A glutamate at the edge of a small leucine and tyrosine patch marks this site on an XRE family transcriptional regulator, placing a negative charge beside nonpolar surface. The binder is a helical miniprotein of 92 residues. All structures and binding outcomes here come from computational prediction, not measurement.

Target: MSIKAKTKGFIKIKGINLTSYATLKGTSKSNLHQKIIKDKIYLKDLVELCSEYNCRVSIIDNRTDKELVSYNEYDINPAMDPADKEQQ

Starting binder: QTLAEALAAIGSPEFQRAARRFLRAVIRVESDGPSPERMEEARRQAEELMRVARSEPQRRFARRSRRAPRRSLEELLAAFLRSLEEQHRRAQ

Computed backbone of the complex, before any changes:
Amino acid sequence: MSIKAKTKGFIKIKGINLTSYATLKGTSKSNLHQKIIKDKIYLKDLVELCSEYNCRVSIIDNRTDKELVSYNEYDINPAMDPADKEQQ
Amino acid sequence: QTLAEALAAIGSPEFQRAARRFLRAVIRVESDGPSPERMEEARRQAEELMRVARSEPQRRFARRSRRAPRRSLEELLAAFLRSLEEQHRRAQ
Repeated sequence: MSIKAKTKGFIKIKGINLTSYATLKGTSKSNLHQKIIKDKIYLKDLVELCSEYNCRVSIIDNRTDKELVSYNEYDINPAMDPADKEQQ
Repeated sequence: QTLAEALAAIGSPEFQRAARRFLRAVIRVESDGPSPERMEEARRQAEELMRVARSEPQRRFARRSRRAPRRSLEELLAAFLRSLEEQHRRAQ
């Protein structure tokens, strides 16, 4: 199963309205669909999508079944979090 | 003509932040299911978005409105919320 097929499957499973999400991201449903078809959904795109729908992207060790790392939106776009600014 | 096009018409950062808050409230209804609480939050955010839109300097509207939308932002929001409410009714 391809990356685009799995991405489409996730969207279907979560019942994601692509028009609503594309609008939130400042783009069109058509543009977003083209990114999926052309395999231009990169890690940051998937992390942002998952974050909006209460999911996270994780790397899990196959031998131990333990989550080694997970990504959230702050890992992609260094947050303008007031707490982070105060830590400078 | 679409709600998406109407939201894009105003470039103000304050308006765009309000539009994102509204769209997130909409996504909660669509993703987590329509509940009275989620529907009320979407309505509240739509009202806040209209308040922000009414307070925006008119010069930004003038540039976008040369290709005048067939419906006002208020009409588009109202129609969209009615559609969300119908979805809620059918889910029950």

The binder's second helix lays Arg20, Leu23, Arg24 and Ile27 against target Leu24. Binder Arg24 and Arg28 form salt bridges with the glutamate, target Glu52, while binder Glu30 hydrogen-bonds to target Asn17 and Ser20. Each round changes the current lead, initially this design.

The first round combines A4R+I27T+E30Q. Binder Ala4 rests on target Thr23, Ile27 on target Ser20, Leu24, Glu52 and Tyr53, and Glu30 makes the hydrogen bonds just described. Predicted binding is greatly reduced, and the starting design stays. No reliable pose emerges, perhaps because threonine covers the patch poorly, though any of these changes could contribute.

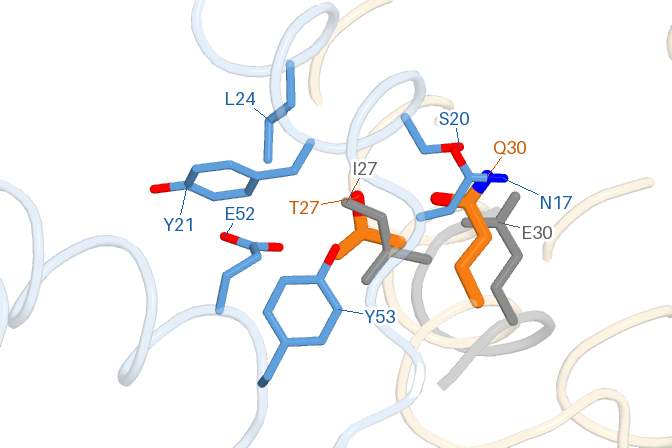
I27T+E30Q on the earlier pose, with old side chains gray, new ones orange and target residues, including Asn17, Ser20 and Tyr53, blue. Each close-up shows one of several predicted models, with close polar atoms joined by dashes; only those that persist from model to model count as bonds in the text.

P34A+Q45R+E56V alters loop and third-helix positions that have no lasting target contact. The modelled interaction gets stronger, making this the current lead. The binder shifts, its Arg45 grazing target Glu86 and its Ser31 leaving target Tyr53. Extra positive charge may suit the acidic surroundings, but the contacts do not explain the gain.

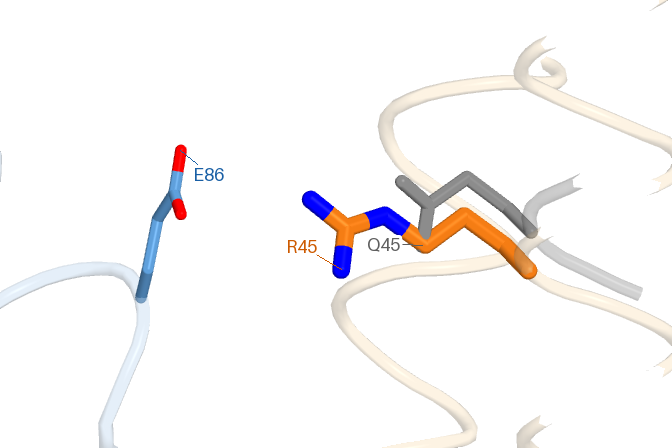
Q45R near target Glu86.

In A4Q+L7D+R20Q, binder Ala4 starts against target Thr23, which Leu7 also brushes, and Arg20 lies on target Leu24. The variant underperforms badly in silico and is dropped. In a shifted pose, both glutamines keep the old packing, and Gln4 adds a hydrogen bond to the backbone of target Thr27. Replacing a leucine with charged aspartate, or losing the arginine's charge, may outweigh that bond.

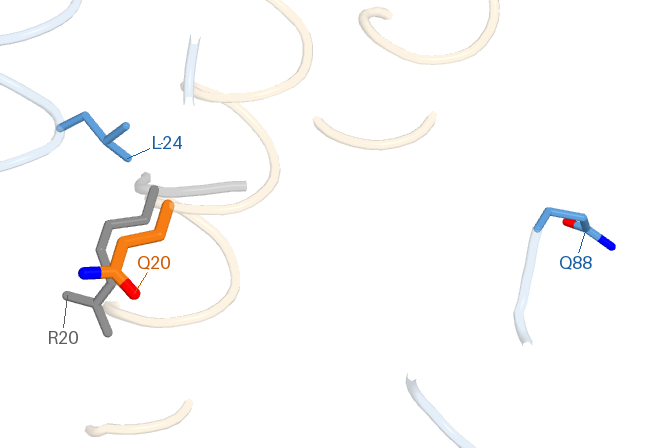
R20Q with target Leu24 and Gln88.

R45K replaces the arginine that skims target Glu86. Predicted binding is essentially unchanged, and Arg45 stays. Lysine makes no persistent contact, suggesting that this touch matters little.

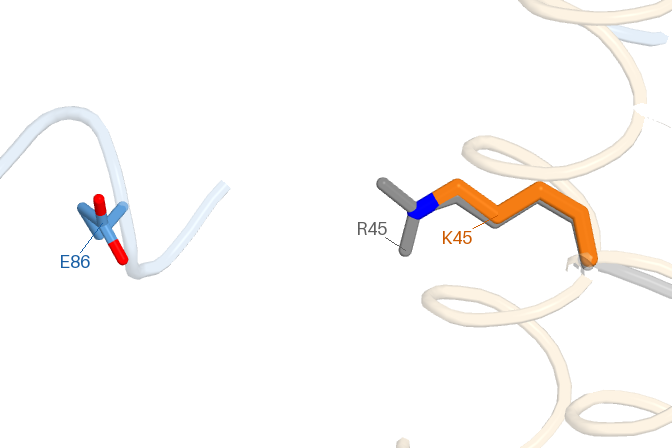
R45K with target Glu86.

Next comes R20W+R21Q+R28K. These arginines respectively lie on target Leu24, graze target Glu86 and Gln87, and hydrogen-bond to the backbone of target Glu52. The combination is predicted to impair binding severely and is discarded. It yields no dependable pose; tryptophan's bulk or the loss of arginine's versatile hydrogen bonding could be responsible.

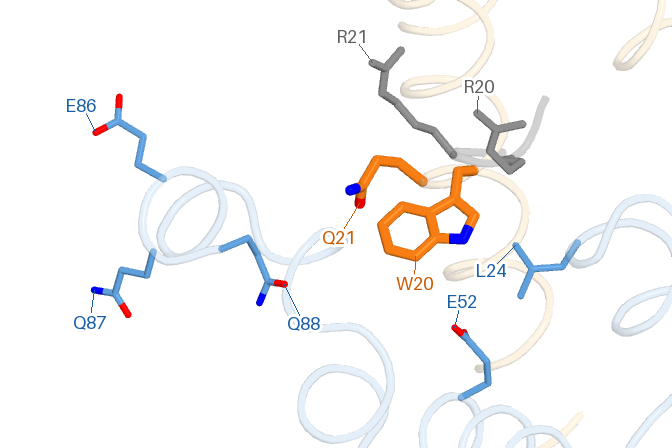
R20W+R21Q with target Leu24, Glu86 and Gln87.

A4H enlarges the first-helix alanine resting on target Thr23. Predicted binding is improved, and His4 joins the current lead. Its ring reaches target Thr19 as well as Thr23, a plausible source of the gain. Elsewhere, binder Ser31 regains target Tyr53, and binder Glu30 loses its hydrogen bond to target Asn17.

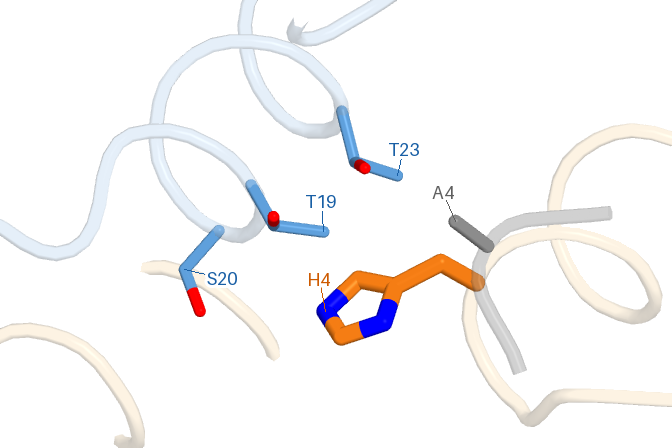
A4H beside target Thr19 and Thr23.

R17K+R24M+E30D changes Arg17, which has no steady partner, Arg24, salt-bridged to target Glu52, and Glu30, hydrogen-bonded to target Ser20. The modelled interaction gets much weaker, so the lead stands. The variant cannot be placed reliably. Methionine cannot form a salt bridge, and aspartate may be too short to reach the serine.

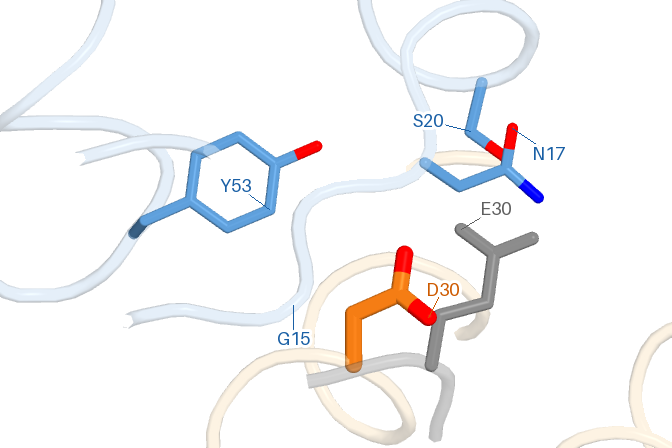
E30D with target Asn17 and Ser20.

H4A+A34P+H88Y removes the histidine from target Thr19 and Thr23 and alters loop and fourth-helix positions outside the interface. Predicted binding is reduced, and the changes are set aside. Binder Ala4 reaches only target Thr23, which fits a loss of the histidine's benefit, although the other changes may share the cost.

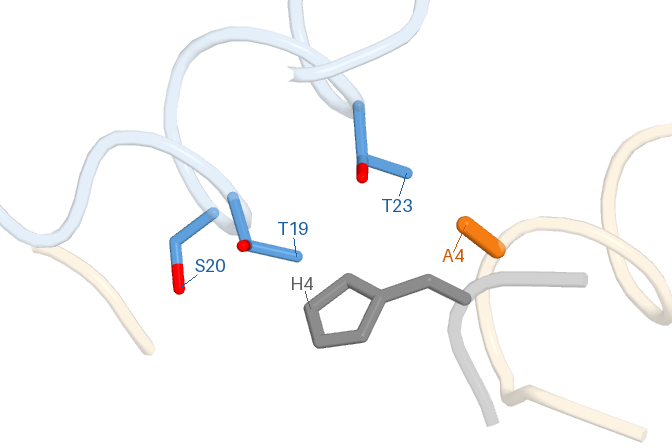
H4A beside target Thr19 and Thr23.

L23N+R24L+I27P acts along the second helix, where Leu23 meets target Thr23 and Leu24, Arg24 pairs with target Glu52, and Ile27 now contacts target Tyr21 and Tyr53. The design underperforms by a wide margin in silico and is not kept. No convincing pose forms. Proline probably disturbs the helix, while the other changes remove nonpolar surface and a charge.

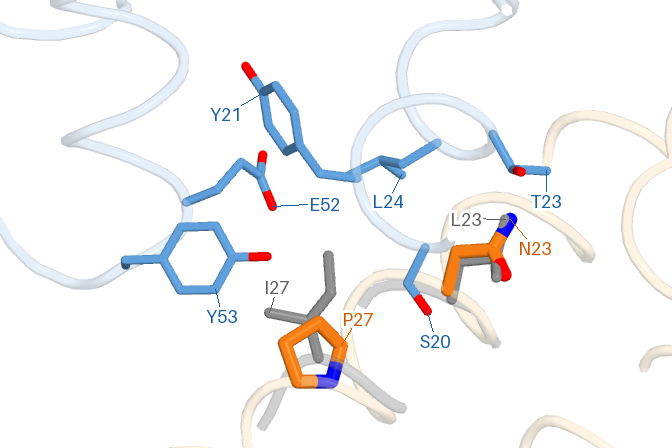
L23N+I27P on the earlier pose, with target Tyr21, Thr23, Leu24 and Tyr53.

H4A+V29A+S83I again replaces the histidine on target Thr19 and Thr23, along with residues lacking stable target contact. Predicted binding is sharply reduced, leaving the lead in place. The pose becomes uncertain. Since other designs dock with Ala4, the changes at 29 or 83 may disturb the binder's own fold.

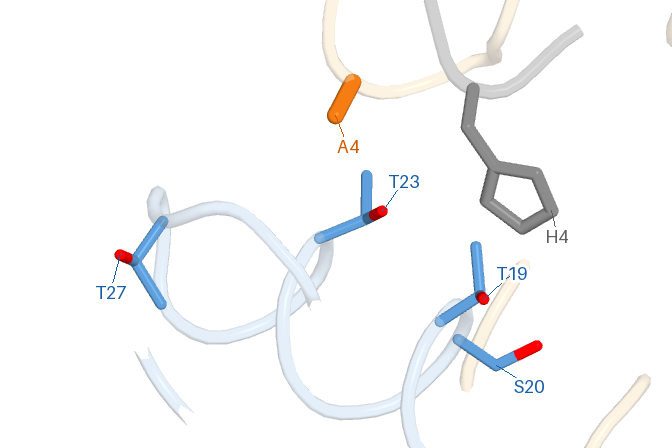
H4A on the earlier pose, with target Thr19, Thr23 and Thr27.

R24I alone replaces the arginine that lies against target Leu24 and pairs with target Glu52. The modelled interaction gets far weaker, and Arg24 is retained. Isoleucine still touches the leucine but loses the glutamate entirely. This isolated change suggests that the position needs arginine's reach and charge as well as packing.

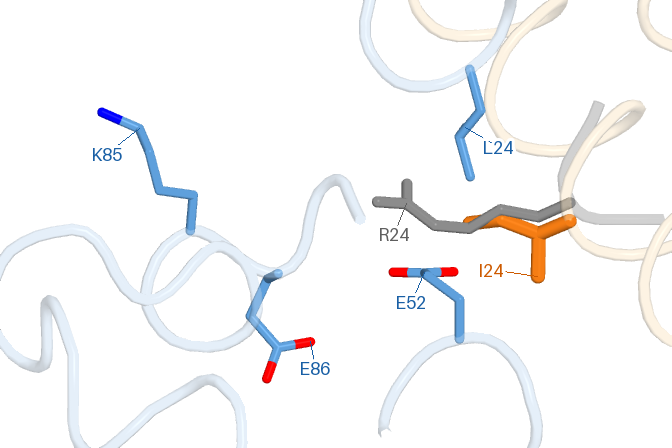
R24I with target Leu24 and Glu52.

L23A+V26I+E30N involves Leu23, against target Thr23 and Leu24, Val26, just reaching target Ser20, and Glu30, hydrogen-bonded to that serine. It is predicted to impair binding greatly and goes no further. With no trustworthy pose, a gap left by alanine and the shorter, neutral asparagine are only possible explanations.

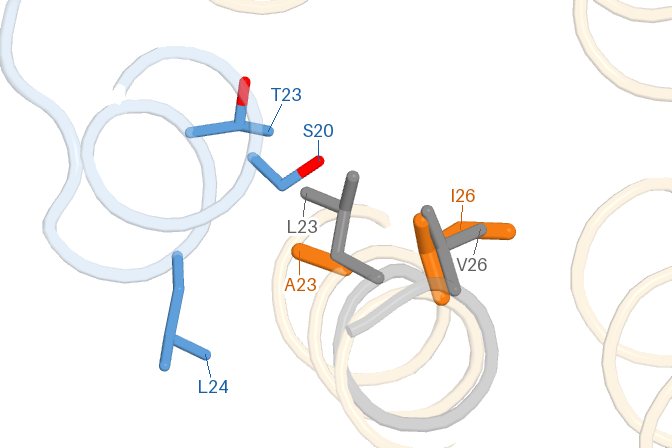
L23A+V26I with target Ser20, Thr23 and Leu24.

R17Y+R24Y+R28M exchanges the unengaged Arg17 and the arginines holding the side chain and backbone of target Glu52. Predicted binding is heavily reduced, and the arginines stay. The binder finds no clear placement, plausibly because neutral side chains leave the glutamate without a countercharge.

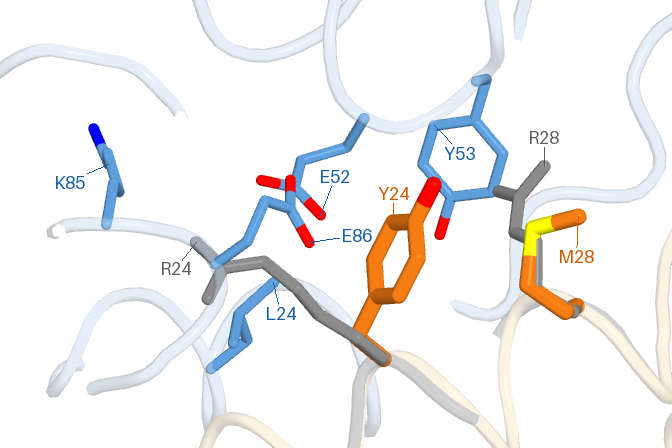
R24Y+R28M on the earlier pose, with target Leu24, Glu52 and Tyr53.

H4A+L7F+L23M centres on target Thr23, which binder His4 and Leu23 touch and Leu7 does not steadily reach. The variant outperforms the current lead in silico and replaces it. Ala4, Phe7 and Met23 all meet that threonine, and Met23 also spans target Ser20 and Leu24. As the pose shifts, binder Ile27 gains target Ser20 and Glu52, and binder Arg28 recovers its salt bridge. The aromatic ring and flexible methionine probably fit the surface better, though neither is tested alone.

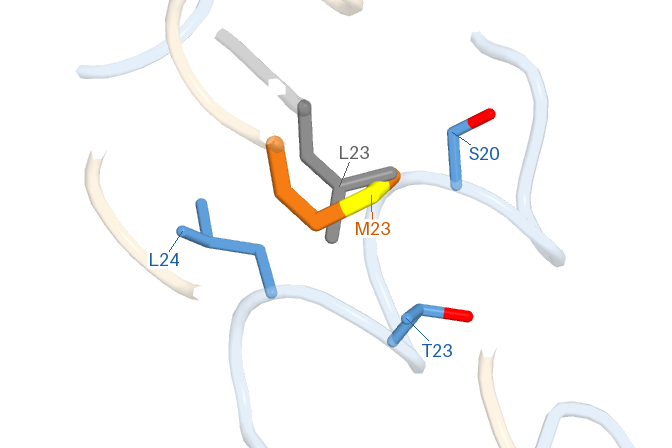
L23M with target Ser20, Thr23 and Leu24.

I27R replaces an isoleucine now nestled among target Ser20, Tyr21, Leu24, Glu52 and Tyr53. The modelled interaction gets drastically weaker, so Ile27 remains. No credible pose results. Despite the nearby glutamate, this largely nonpolar spot seems unable to house a long, charged side chain.

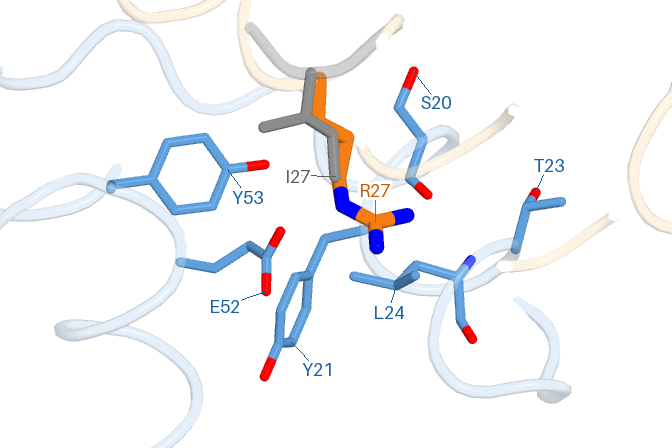
I27R on the earlier pose, with target Tyr21, Leu24, Glu52 and Tyr53.

A4L+I27L+E30A changes the same isoleucine, together with Ala4 on target Thr23 and Glu30, bonded to target Asn17 and Ser20. It underperforms severely in silico and is dropped. Its placement is unresolved. Alanine cannot supply those hydrogen bonds, and leucine's different branching may fit less well.

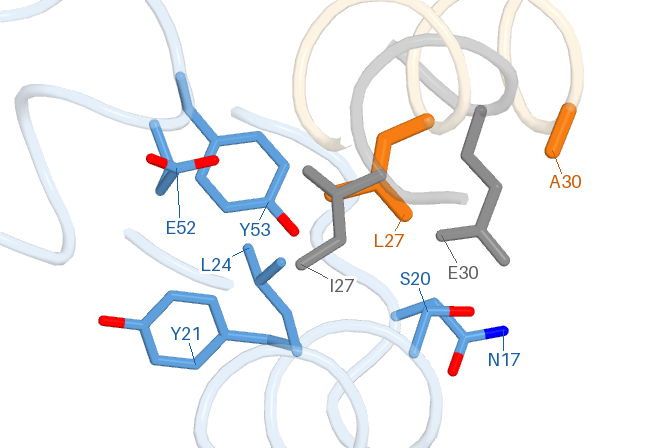
I27L+E30A with target Asn17, Ser20 and Tyr53.

R17K+R21L+R24F concerns arginines near the target's C-terminal stretch. Arg17 brushes target Asp81 and Asp84, Arg21 bonds to the backbone of target Ala83, and Arg24 holds target Glu52 and the Asp84 backbone. Predicted binding is much reduced, and the lead is kept. The pose moves, Lys17 and Leu21 make no lasting contact, and Phe24 merely leans on target Glu52. Binder Arg28 loses its salt bridge too, so missing charge pairing is a likely cause.

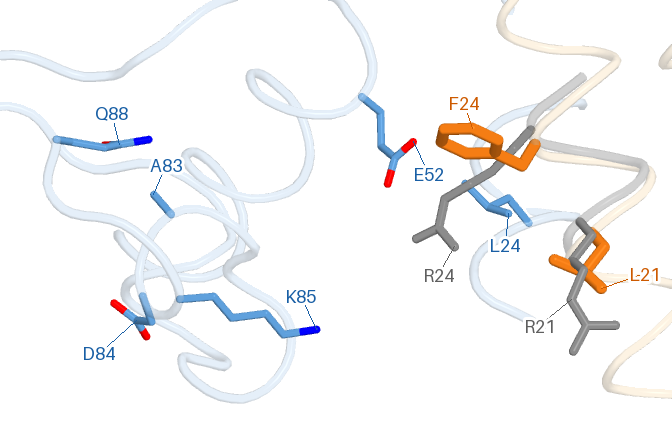
R21L+R24F with target Glu52, Ala83 and Asp84.

F80K alters a fourth-helix phenylalanine with no regular target contact. Predicted binding is about unchanged, and Phe80 stays. Lys80 only grazes target Ser20, while binder Ser31 gains target Tyr53 and binder Ala4 loses target Thr23, apparently an even trade.

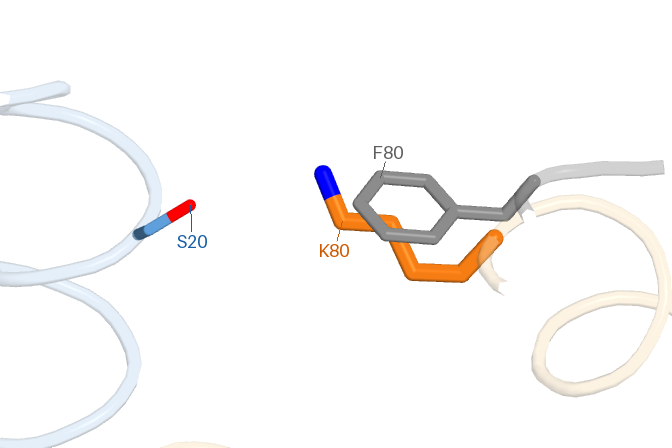
F80K near target Ser20.

The best design carries L7F+L23M+P34A+Q45R+E56V. It far outperforms the starting design in silico, with a confidently modelled interface.

Final binder: QTLAEAFAAIGSPEFQRAARRFMRAVIRVESDGASPERMEEARRRAEELMRVARSVPQRRFARRSRRAPRRSLEELLAAFLRSLEEQHRRAQ

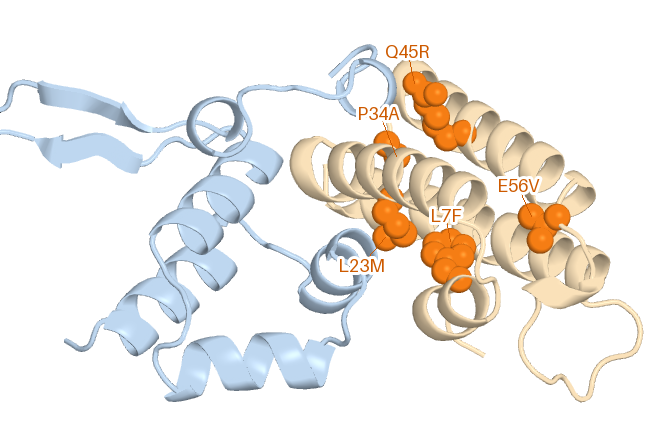
The final complex, with the target pale blue, the binder pale orange and side chains that differ from the start as orange spheres.

The predictions favor a helix with a nonpolar centre and charged flanks. Binder position 27 suits isoleucine, set among target Tyr21, Leu24 and Tyr53, and position 24 suits arginine, paired with target Glu52; single changes support both. Evidence from combined changes favors keeping Arg28 for the same glutamate, Glu30 for target Asn17 and Ser20, and Arg20 and Arg21 for target Asp84 and Ala83. Around target Thr23, the predictions reward fuller packing, from either His4 or Phe7 with Met23. They disfavor neutral replacements for Arg24 and arginine at 27 and, less certainly, proline in the contact helix, small or polar residues at 23, and shortening or neutralizing Glu30.